The target is an AlpA family transcriptional regulator from Azonexus.

Target sequence: MVNKEKVLAEEEKLVARQRAEARRAIVHQLLEQFSRLPNEAHVRLPVVMALYACSAATVWRNVKTGAVPVPRKFGSRVTAWNVGELRASLAA

Starting nanobody, numbered sequentially along the chain: QVQLQESGGGLVQAGGSLRLSCVASGRTSGLTTMVWFRQAPGKERKFVAAIVGRMINYAESVKGRFTISRDNAKNTVHLQMNSLKPEDTAVYYCHSLDLETLEEYWGKGTQVTVSS

The two are predicted to dock like this:
């Protein structure tokens, strides 16, 4: 009884660790998919966030400064980045 | 096999400066990311600054005070820490991800202590 609050806190830490591991697995999957794409392909924001290890806001800030390539528009609603341009930017 | 080694930590008074270095050795081809994290006693590791390709990013708590830069050798990354505060006290770790192998690498850390 005395340690119920400590047990609950330890369980919350375990859940948080499991969620962090799941997020890392998703990032790894996105990066592995990226590694298989040809340079002519295009990817969306989640892949770019994984490549640069940052938030969406940080991606857009760095597009404005030129540190991240400018995306292309496909139709009225699709924004995507060229894989070859991303690879060149990451190698700089 | 990549090894990361931090240096430059120490004890400094509030308002002071320190310059940390992270040297990567071994098979460093494919290493495009270098990230600094810090961990205060009893806390989770927190992001400090990153350099990924030409992109530089900082945690809000260090913007304007810390500057990350890469050496011409590309195997060394520096963190210039100015206007240090007691809350910057932590072990500072460098981290890299090899985008070819997807392996993560961590340094052993360097202690930074800022006294008031």
């Amino acid at each position: 009884m005395v340690n119920k609050e400590k047990v609950l806190a330890e369980e919350e830490k375990l859940v948080a660790r499991q969620r962090a591991e799941a997020r890392r697995a998703i990032v790894h999957q996105l990066l592995e998919q990226f590694s298989r794409l040809p340079n002519e392909a295009h990817v969306r924001l989640p892949v770019v966030m994984a490549l640069y290890a940052c938030s969406a806001a940080t991606v857009w800030r760095n597009v404005k400064t030129g540190a991240v390539p400018v995306p292309r528009k496909f139709g009225s609603r699709v924004t995507a980045w060229n894989v070859g341009e991303l690879r060149a930017s990451l190698a700089a | 096999q990549v090894q990361l080694q931090e240096s430059g930590g120490g004890l400094v008074q509030a308002g002071g400066s320190l310059r940390l270095s992270c040297v990567a050795s071994g098979r460093t081809s494919g290493l495009t990311t270098m990230v600094w994290f810090r961990q205060a006693p009893g806390k989770e590791r927190k992001f400090v600054a990153a350099i990924v390709g030409r992109m530089i990013n900082y945690a809000e708590s260090v913007k304007g005070r810390f500057t990350i830069s890469r050496d011409n050798a590309k195997n060394t990354v520096h963190l210039q820490m100015n206007s240090l505060k007691p809350e910057d006290t932590a072990v500072y770790y460098c981290h890299s991800l090899d985008l070819e192998t997807l392996e993560e690498y961590w340094g052993k850390g360097t202690q930074v202590t800022v006294s008031s």

Every structure and outcome here reflects a computed view of the interface, and none is a laboratory measurement.

## Step 1: L99G

The starting design serves as the template, the best design so far. L99G removes the side chain of Leu99 in CDR3, which rests against target Leu31. Predicted affinity decreases, and the variant cannot be placed reliably on the target. Glycine probably costs a hydrophobic contact while making the loop more flexible.

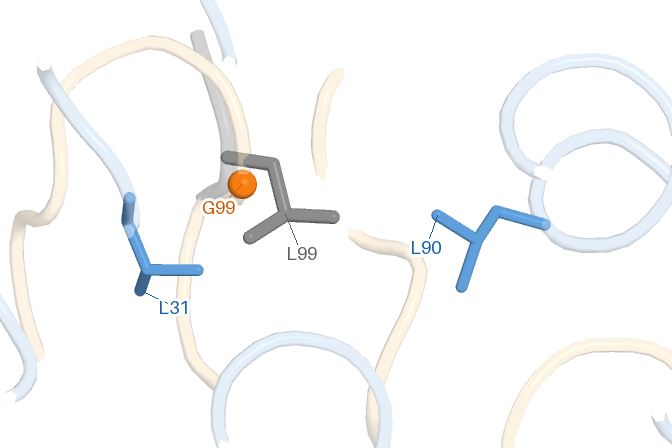
L99G is overlaid on the template's pose near target Leu31 and Leu90, with the old side chain gray, the new one orange and target residues blue. Here and below, any dashes link polar atoms that lie close in one sampled model; only those that persist from model to model count as bonds in the text.

## Step 2: N57Y

Asn57 in CDR2 grazes target Cys54 and Thr58. With N57Y, the nanobody is predicted to bind more weakly. No dependable pose emerges, so it is only an inference that the aromatic ring is too bulky here.

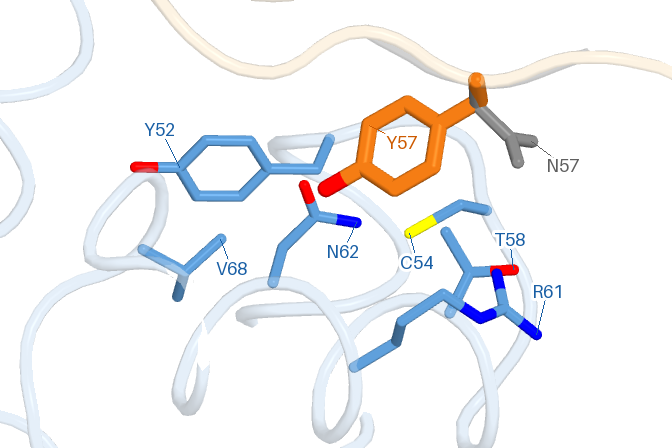
N57Y is overlaid on the template's pose near target Cys54, Thr58, Arg61 and Asn62.

## Step 3: V52F and G53V

Both edits enlarge CDR2 residues: Val52 lies against target Tyr52, and Gly53 skims target Ser89 and Leu90. The pair ranks worse, and its placement is uncertain. Crowding is plausible, though either edit could be responsible.

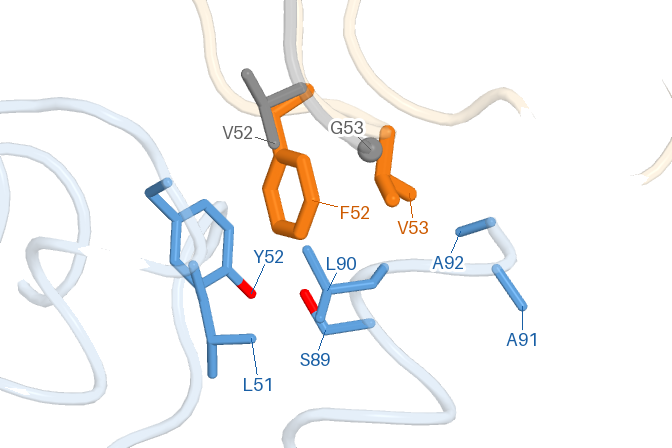
V52F and G53V are overlaid on the template's pose near target Tyr52, Ser89 and Leu90.

## Step 4: L102V

Leu102 in CDR3 meets a target helix at His28, Leu31 and Glu32. Shortening it with L102V is expected to enhance affinity, and the variant becomes the template. Valine keeps the same partners, so the contacts alone do not explain the gain. Its compact, branched side chain may fit the helix surface more comfortably.

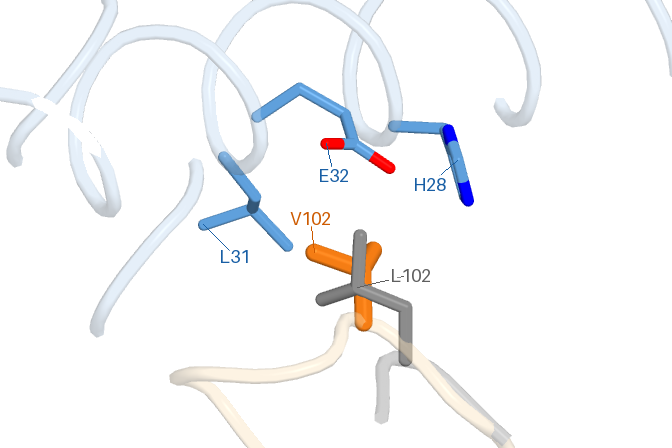
L102V is shown with target His28, Leu31 and Glu32.

## Step 5: E104D

E104D keeps the charge but shortens Glu104, a CDR3 residue with no lasting target contact. The variant comes out behind in the prediction. Its binding position is unresolved, and the contacts offer no explanation.

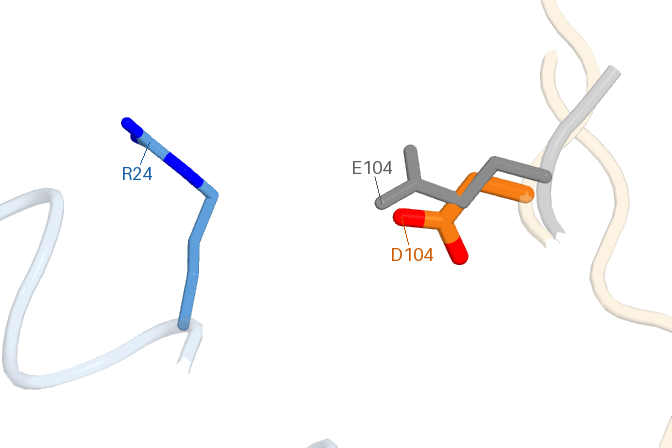
E104D is shown with target Arg24.

## Step 6: T101K

Thr101, also in CDR3, has no consistent partner on the target, and T101K gives it a long, positive side chain. Predicted affinity decreases. The lysine finds no partner either, while the nanobody's Leu31 loses touch with target Leu90 and Ala91. The effect may therefore be indirect, passed along through the loops.

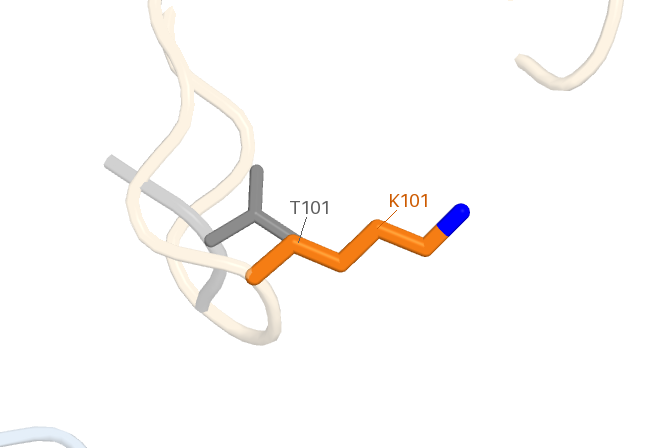
T101K is shown with no target residue close enough to draw.

## Step 7: L99F and V102S

In the current template, Leu99 contacts target Leu51 and Leu90, and Val102 sits against target His28, Leu31 and Glu32. Together, L99F and V102S are expected to reduce affinity greatly, and they yield no trustworthy pose. The ring may fit poorly among the leucines, or serine may offer too little nonpolar surface.

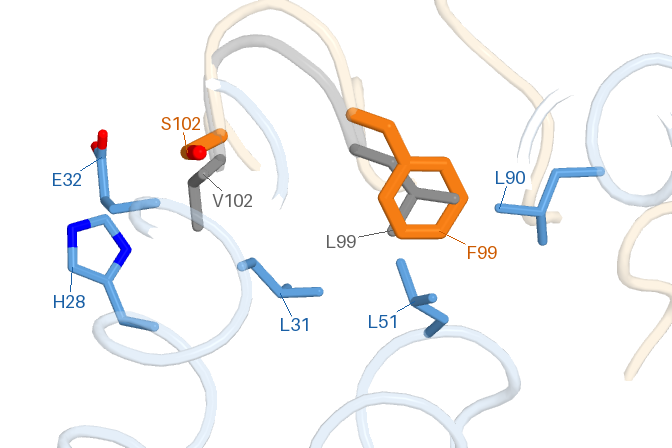
L99F and V102S are shown with target His28, Leu31, Glu32, Leu51 and Leu90.

## Step 8: R54H

Arg54 in CDR2 forms a hydrogen bond with the backbone of target Gly66 and leans on target Ala92. The R54H variant ranks worse and cannot be positioned with confidence. Histidine, shorter and mostly uncharged, probably cannot reach the same partners.

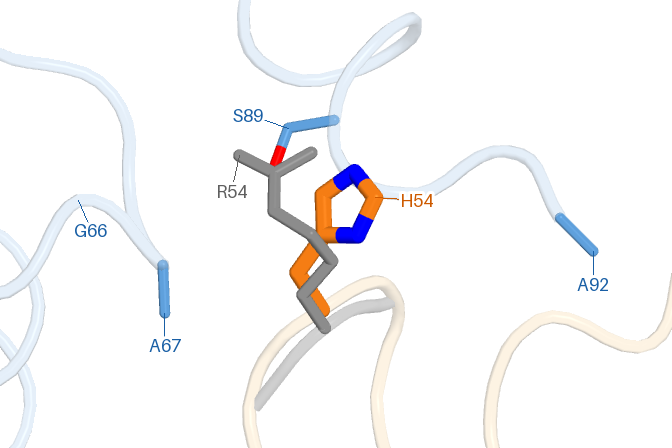
R54H is shown with target Gly66, Ala67, Ser89 and Ala92.

## Step 9: T33R

T33R replaces Thr33 in CDR1, which only brushes target Leu51. The variant is predicted to bind more tightly and is the new template.

Arg33 makes hydrogen bonds to the backbone of target Ala50 and Leu51 and lies against target Ala53. Nearby, the nanobody's Thr32 picks up target Leu90, while its Leu31 leaves target Leu90 and Ala91. Carbonyl groups at the end of a helix often lack hydrogen bond partners, and arginine's long, positive side chain is well suited to reach them, which likely explains the gain.

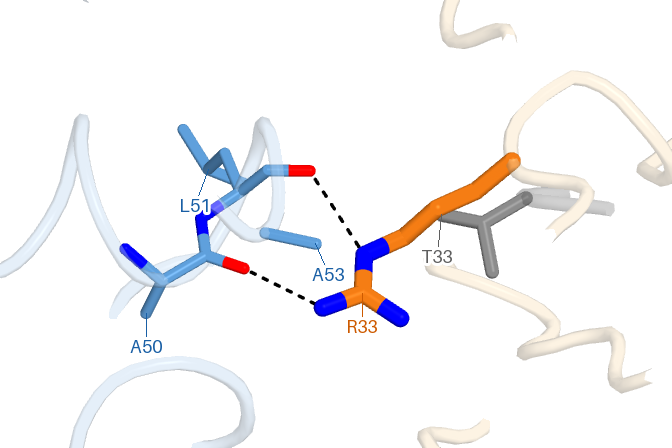
T33R is shown with target Ala50, Leu51 and Ala53.

## Step 10: V52M and V102H

These edits replace two valines. Val52 touches target Tyr52, while Val102 contacts target His28, Leu31 and Glu32 and now also bonds to His28 through its backbone. Predicted affinity decreases sharply, and no reliable complex is obtained. One or both sites may lack room for a larger residue.

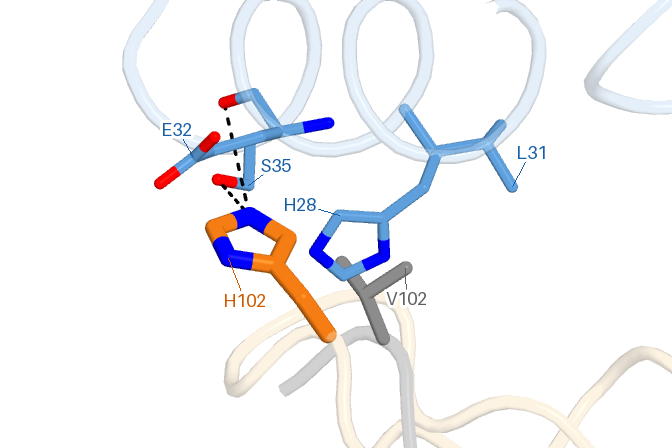
V102H is shown with target His28, Leu31, Glu32 and Ser35.

## Step 11: M55V and I56L

In CDR2, Met55 lies against target Tyr52, Cys54 and Asn62, whereas Ile56 makes no stable contact. The combination of M55V and I56L comes out ahead in the prediction, and both edits are carried forward.

Val55 keeps target Tyr52 and Asn62 and trades Cys54 for Ala67, while Leu56 lightly touches target Thr58. The nanobody's Asn57 now contacts target Cys54 and forms a hydrogen bond to the backbone of target Ala53, and its Glu104 reaches target His28. A shorter residue at 55 may let the loop settle closer, although the two edits cannot be credited separately.

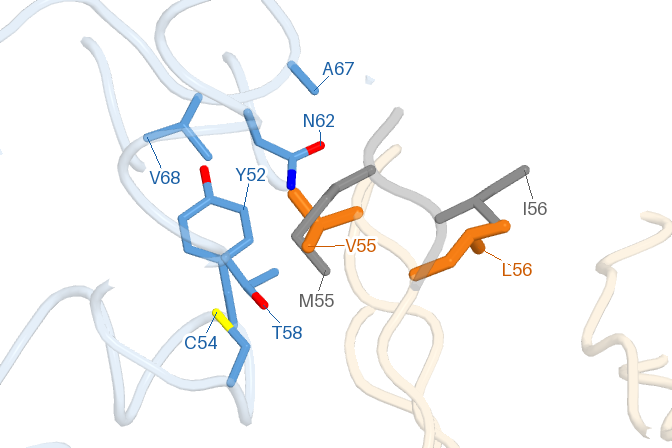
M55V and I56L are shown with target Tyr52, Cys54, Thr58, Asn62, Ala67 and Val68.

## Step 12: V52F and L99M

Val52 still rests on target Tyr52, and Leu99 now sits among target Leu31, Leu51 and Leu90. With V52F and L99M, the design ranks far worse.

Phe52 adds a contact with target Ala53, and Thr32 gains one with target Ala91, but Met99 only skims the three leucines and target Ser35. Arg33 also loses its hydrogen bonds to the target backbone, and Asn57 leaves target Cys54. The added contacts appear to be poor compensation for these losses, whichever edit causes them.

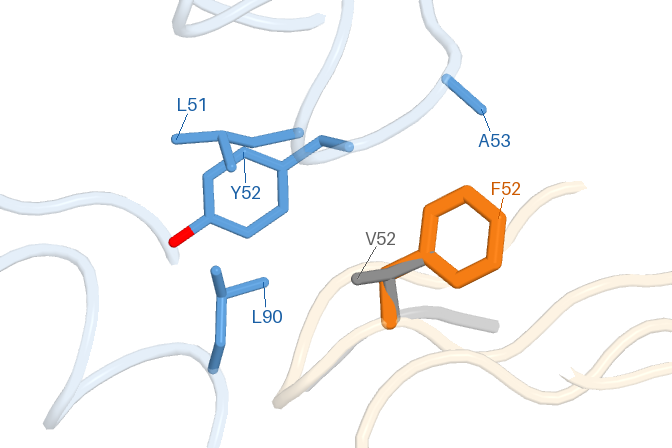
V52F is shown with target Leu51, Tyr52, Ala53 and Leu90.

## Step 13: L99G

L99G is applied again, now to a Leu99 that contacts target Leu31, Leu51 and Leu90. The variant is predicted to bind much more weakly. Gly99 retains only a faint contact with target Ser35, and Arg33 loses its hydrogen bond to target Leu51. This single edit suggests that leucine both covers a hydrophobic patch and steadies the neighboring polar contact.

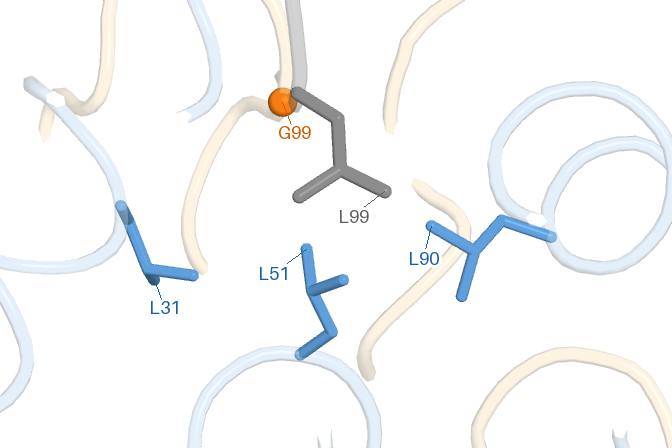
L99G is shown with target Leu31, Leu51 and Leu90.

## Step 14: T32A and V55I

T32A trims a CDR1 residue that touches target Leu90. V55I extends one that meets target Tyr52, Asn62 and Ala67. The pair is expected to reduce affinity. Ala32 scarcely reaches Leu90, while Ile55 keeps valine's partners and adds target Val68. The loss could reflect the looser contact at 32 or crowding at 55.

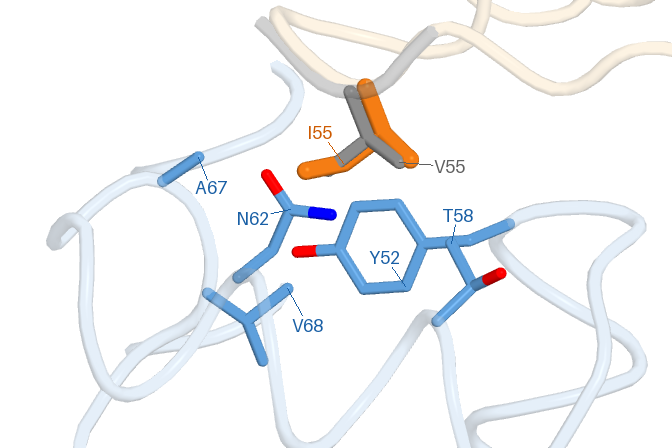
V55I is shown with target Tyr52, Thr58, Asn62, Ala67 and Val68.

## Step 15: R54M and V102H

In this template, Arg54 lies along target Ala67, and Val102 holds target His28, Leu31 and Glu32, including its backbone bond to His28. R54M with V102H comes out far behind in the prediction.

Met54 hardly meets Ala67. His102 keeps Glu32 and gains a hydrogen bond to target Ser35, but gives up His28 and Leu31. The new bond probably cannot replace valine's close fit, though R54M may share the cost.

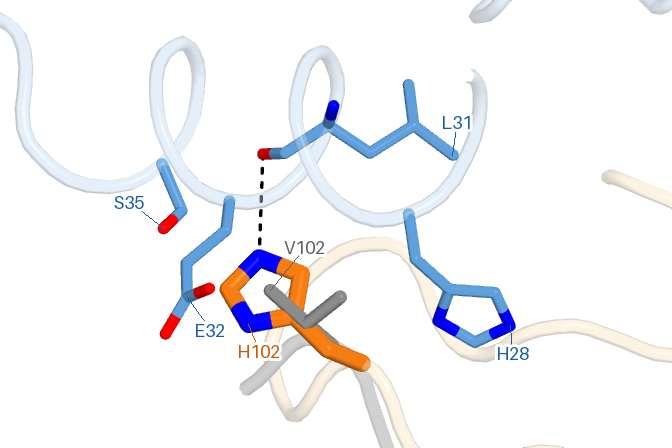
V102H is shown with target His28, Leu31, Glu32 and Ser35.

## Step 16: R33T and V55M

Both edits restore starting residues. Arg33 bonds to the backbone of target Ala50 and Leu51, and Val55 contacts target Tyr52, Asn62 and Ala67. Predicted affinity decreases steeply.

The pose shifts, leaving Thr33 just in reach of target Leu51 and returning Met55 to target Cys54. The nanobody's Leu31 and Arg54 regain contacts with target residues 90 to 92, but Thr32 loses target Leu90, and Asn57 loses target Ala53 and Cys54. Methionine and asparagine may compete for the space beside Cys54, adding to the likely cost of removing arginine.

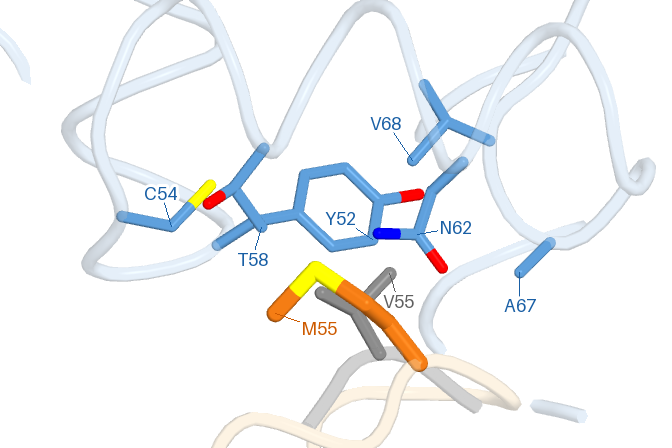
V55M is shown with target Tyr52, Cys54, Thr58, Asn62, Ala67 and Val68.

## Step 17: R33I

R33I alone puts a hydrophobic residue in place of the arginine that bonds to target Ala50 and Leu51. The variant ranks far worse. Ile33 rests against target Leu51, but its side chain cannot donate hydrogen bonds. The nanobody's Leu31 returns to target Leu90 and Ala91, and Thr32 loses Leu90. As with threonine, the missing backbone bonds are the likely cause.

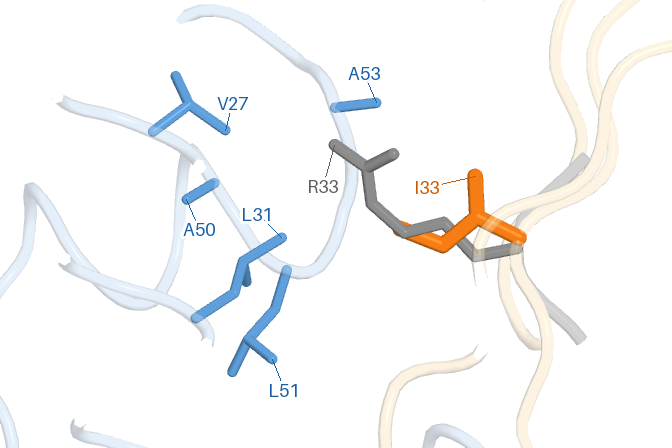
R33I is shown with target Val27, Leu31, Ala50, Leu51 and Ala53.

## Step 18: T32I

Thr32 touches target Leu90, and T32I makes it larger and nonpolar. Predicted affinity is essentially unchanged, so the template keeps threonine. Ile32 makes the same contact, suggesting that either branched residue serves and that extra hydrophobic surface adds little.

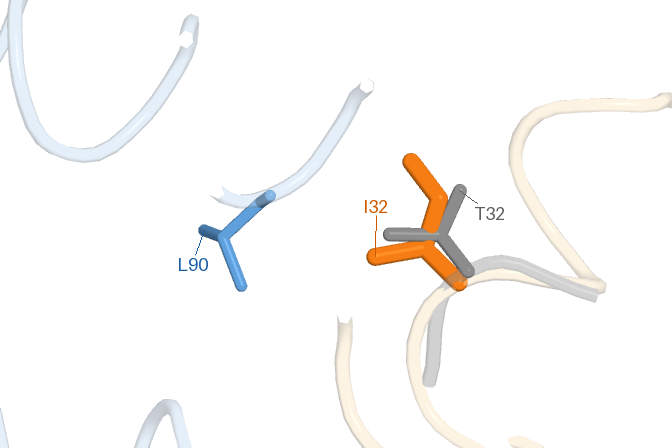
T32I is shown with target Leu90.

## Step 19: G53A and N57D

Gly53 grazes target Ser89 and Leu90, while Asn57 contacts target Cys54 and bonds to the backbone of target Ala53. With G53A and N57D, predicted affinity increases, and both edits join the template.

The nanobody's new Ala53 sits against target Leu90. Asp57 touches target Cys54 and Thr58, forming hydrogen bonds with Thr58 and the backbone of target Ser55. Elsewhere, Thr32 swaps its nonpolar contact with target Leu90 for a bond to that residue's backbone, framework Glu44 meets target Ala20, and Leu99 loses target Leu51. Aspartate is a good acceptor near the start of a helix, and alanine's methyl may fill a small gap, but their contributions are not separated.

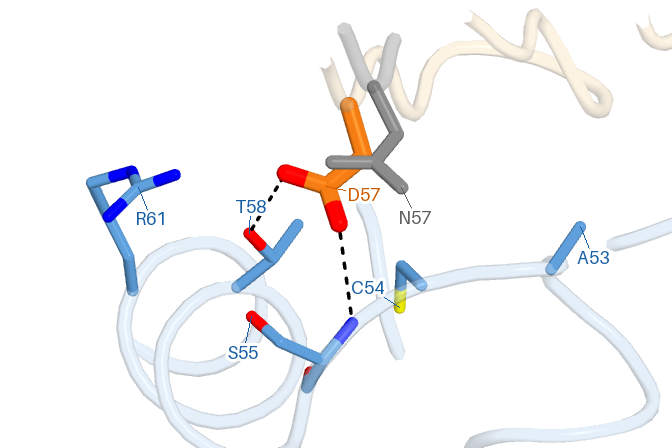
N57D is shown with target Ala53, Cys54, Ser55, Thr58 and Arg61.

## What the predictions favor

The best design is the one from step 19, carrying T33R, G53A, M55V, I56L, N57D and L102V. It ranks far better than the start, and its interface is predicted with confidence.

Final sequence: QVQLQESGGGLVQAGGSLRLSCVASGRTSGLTRMVWFRQAPGKERKFVAAIVARVLDYAESVKGRFTISRDNAKNTVHLQMNSLKPEDTAVYYCHSLDLETVEEYWGKGTQVTVSS

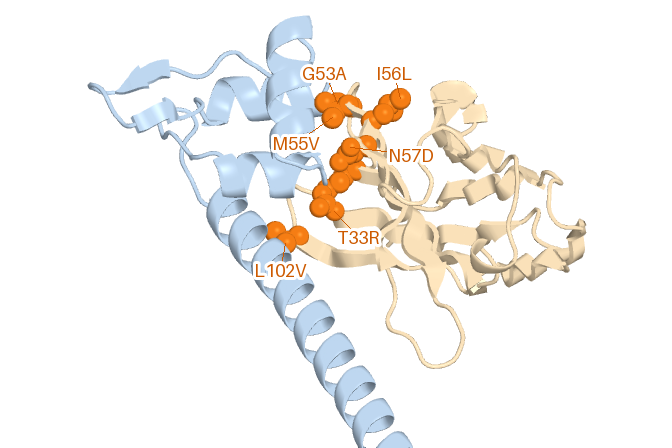
The final complex is shown with the target pale blue, the nanobody pale orange and the side chains that differ from the start as orange spheres.

The predictions favor aliphatic residues in CDR3: leucine at 99 against target Leu31 and Leu90, and compact valine at 102 against target His28, Leu31 and Glu32. The nanobody's Leu97 and Glu104 extend this contact, and framework Glu44 meets target Ala16 and Ala20.

The favored polar residues bond largely to the target's backbone. Arg33, the best supported by single edits, reaches target Ala50 and Leu51. Arg54 reaches target Gly66, Asp57 reaches target Ser55 and Thr58, and Thr32 reaches target Leu90. Between them, small nonpolar residues seem to suit CDR2: valine at 52 and 55 beside target Tyr52, and alanine at 53 beside target Leu90, though the evidence comes from paired edits.

The single edits to avoid are glycine at 99, isoleucine at 33, histidine at 54, tyrosine at 57, lysine at 101 and aspartate at 104. Larger residues at 52, phenylalanine or methionine at 99, and serine or histidine at 102 are also suspect, although each appears only alongside another edit.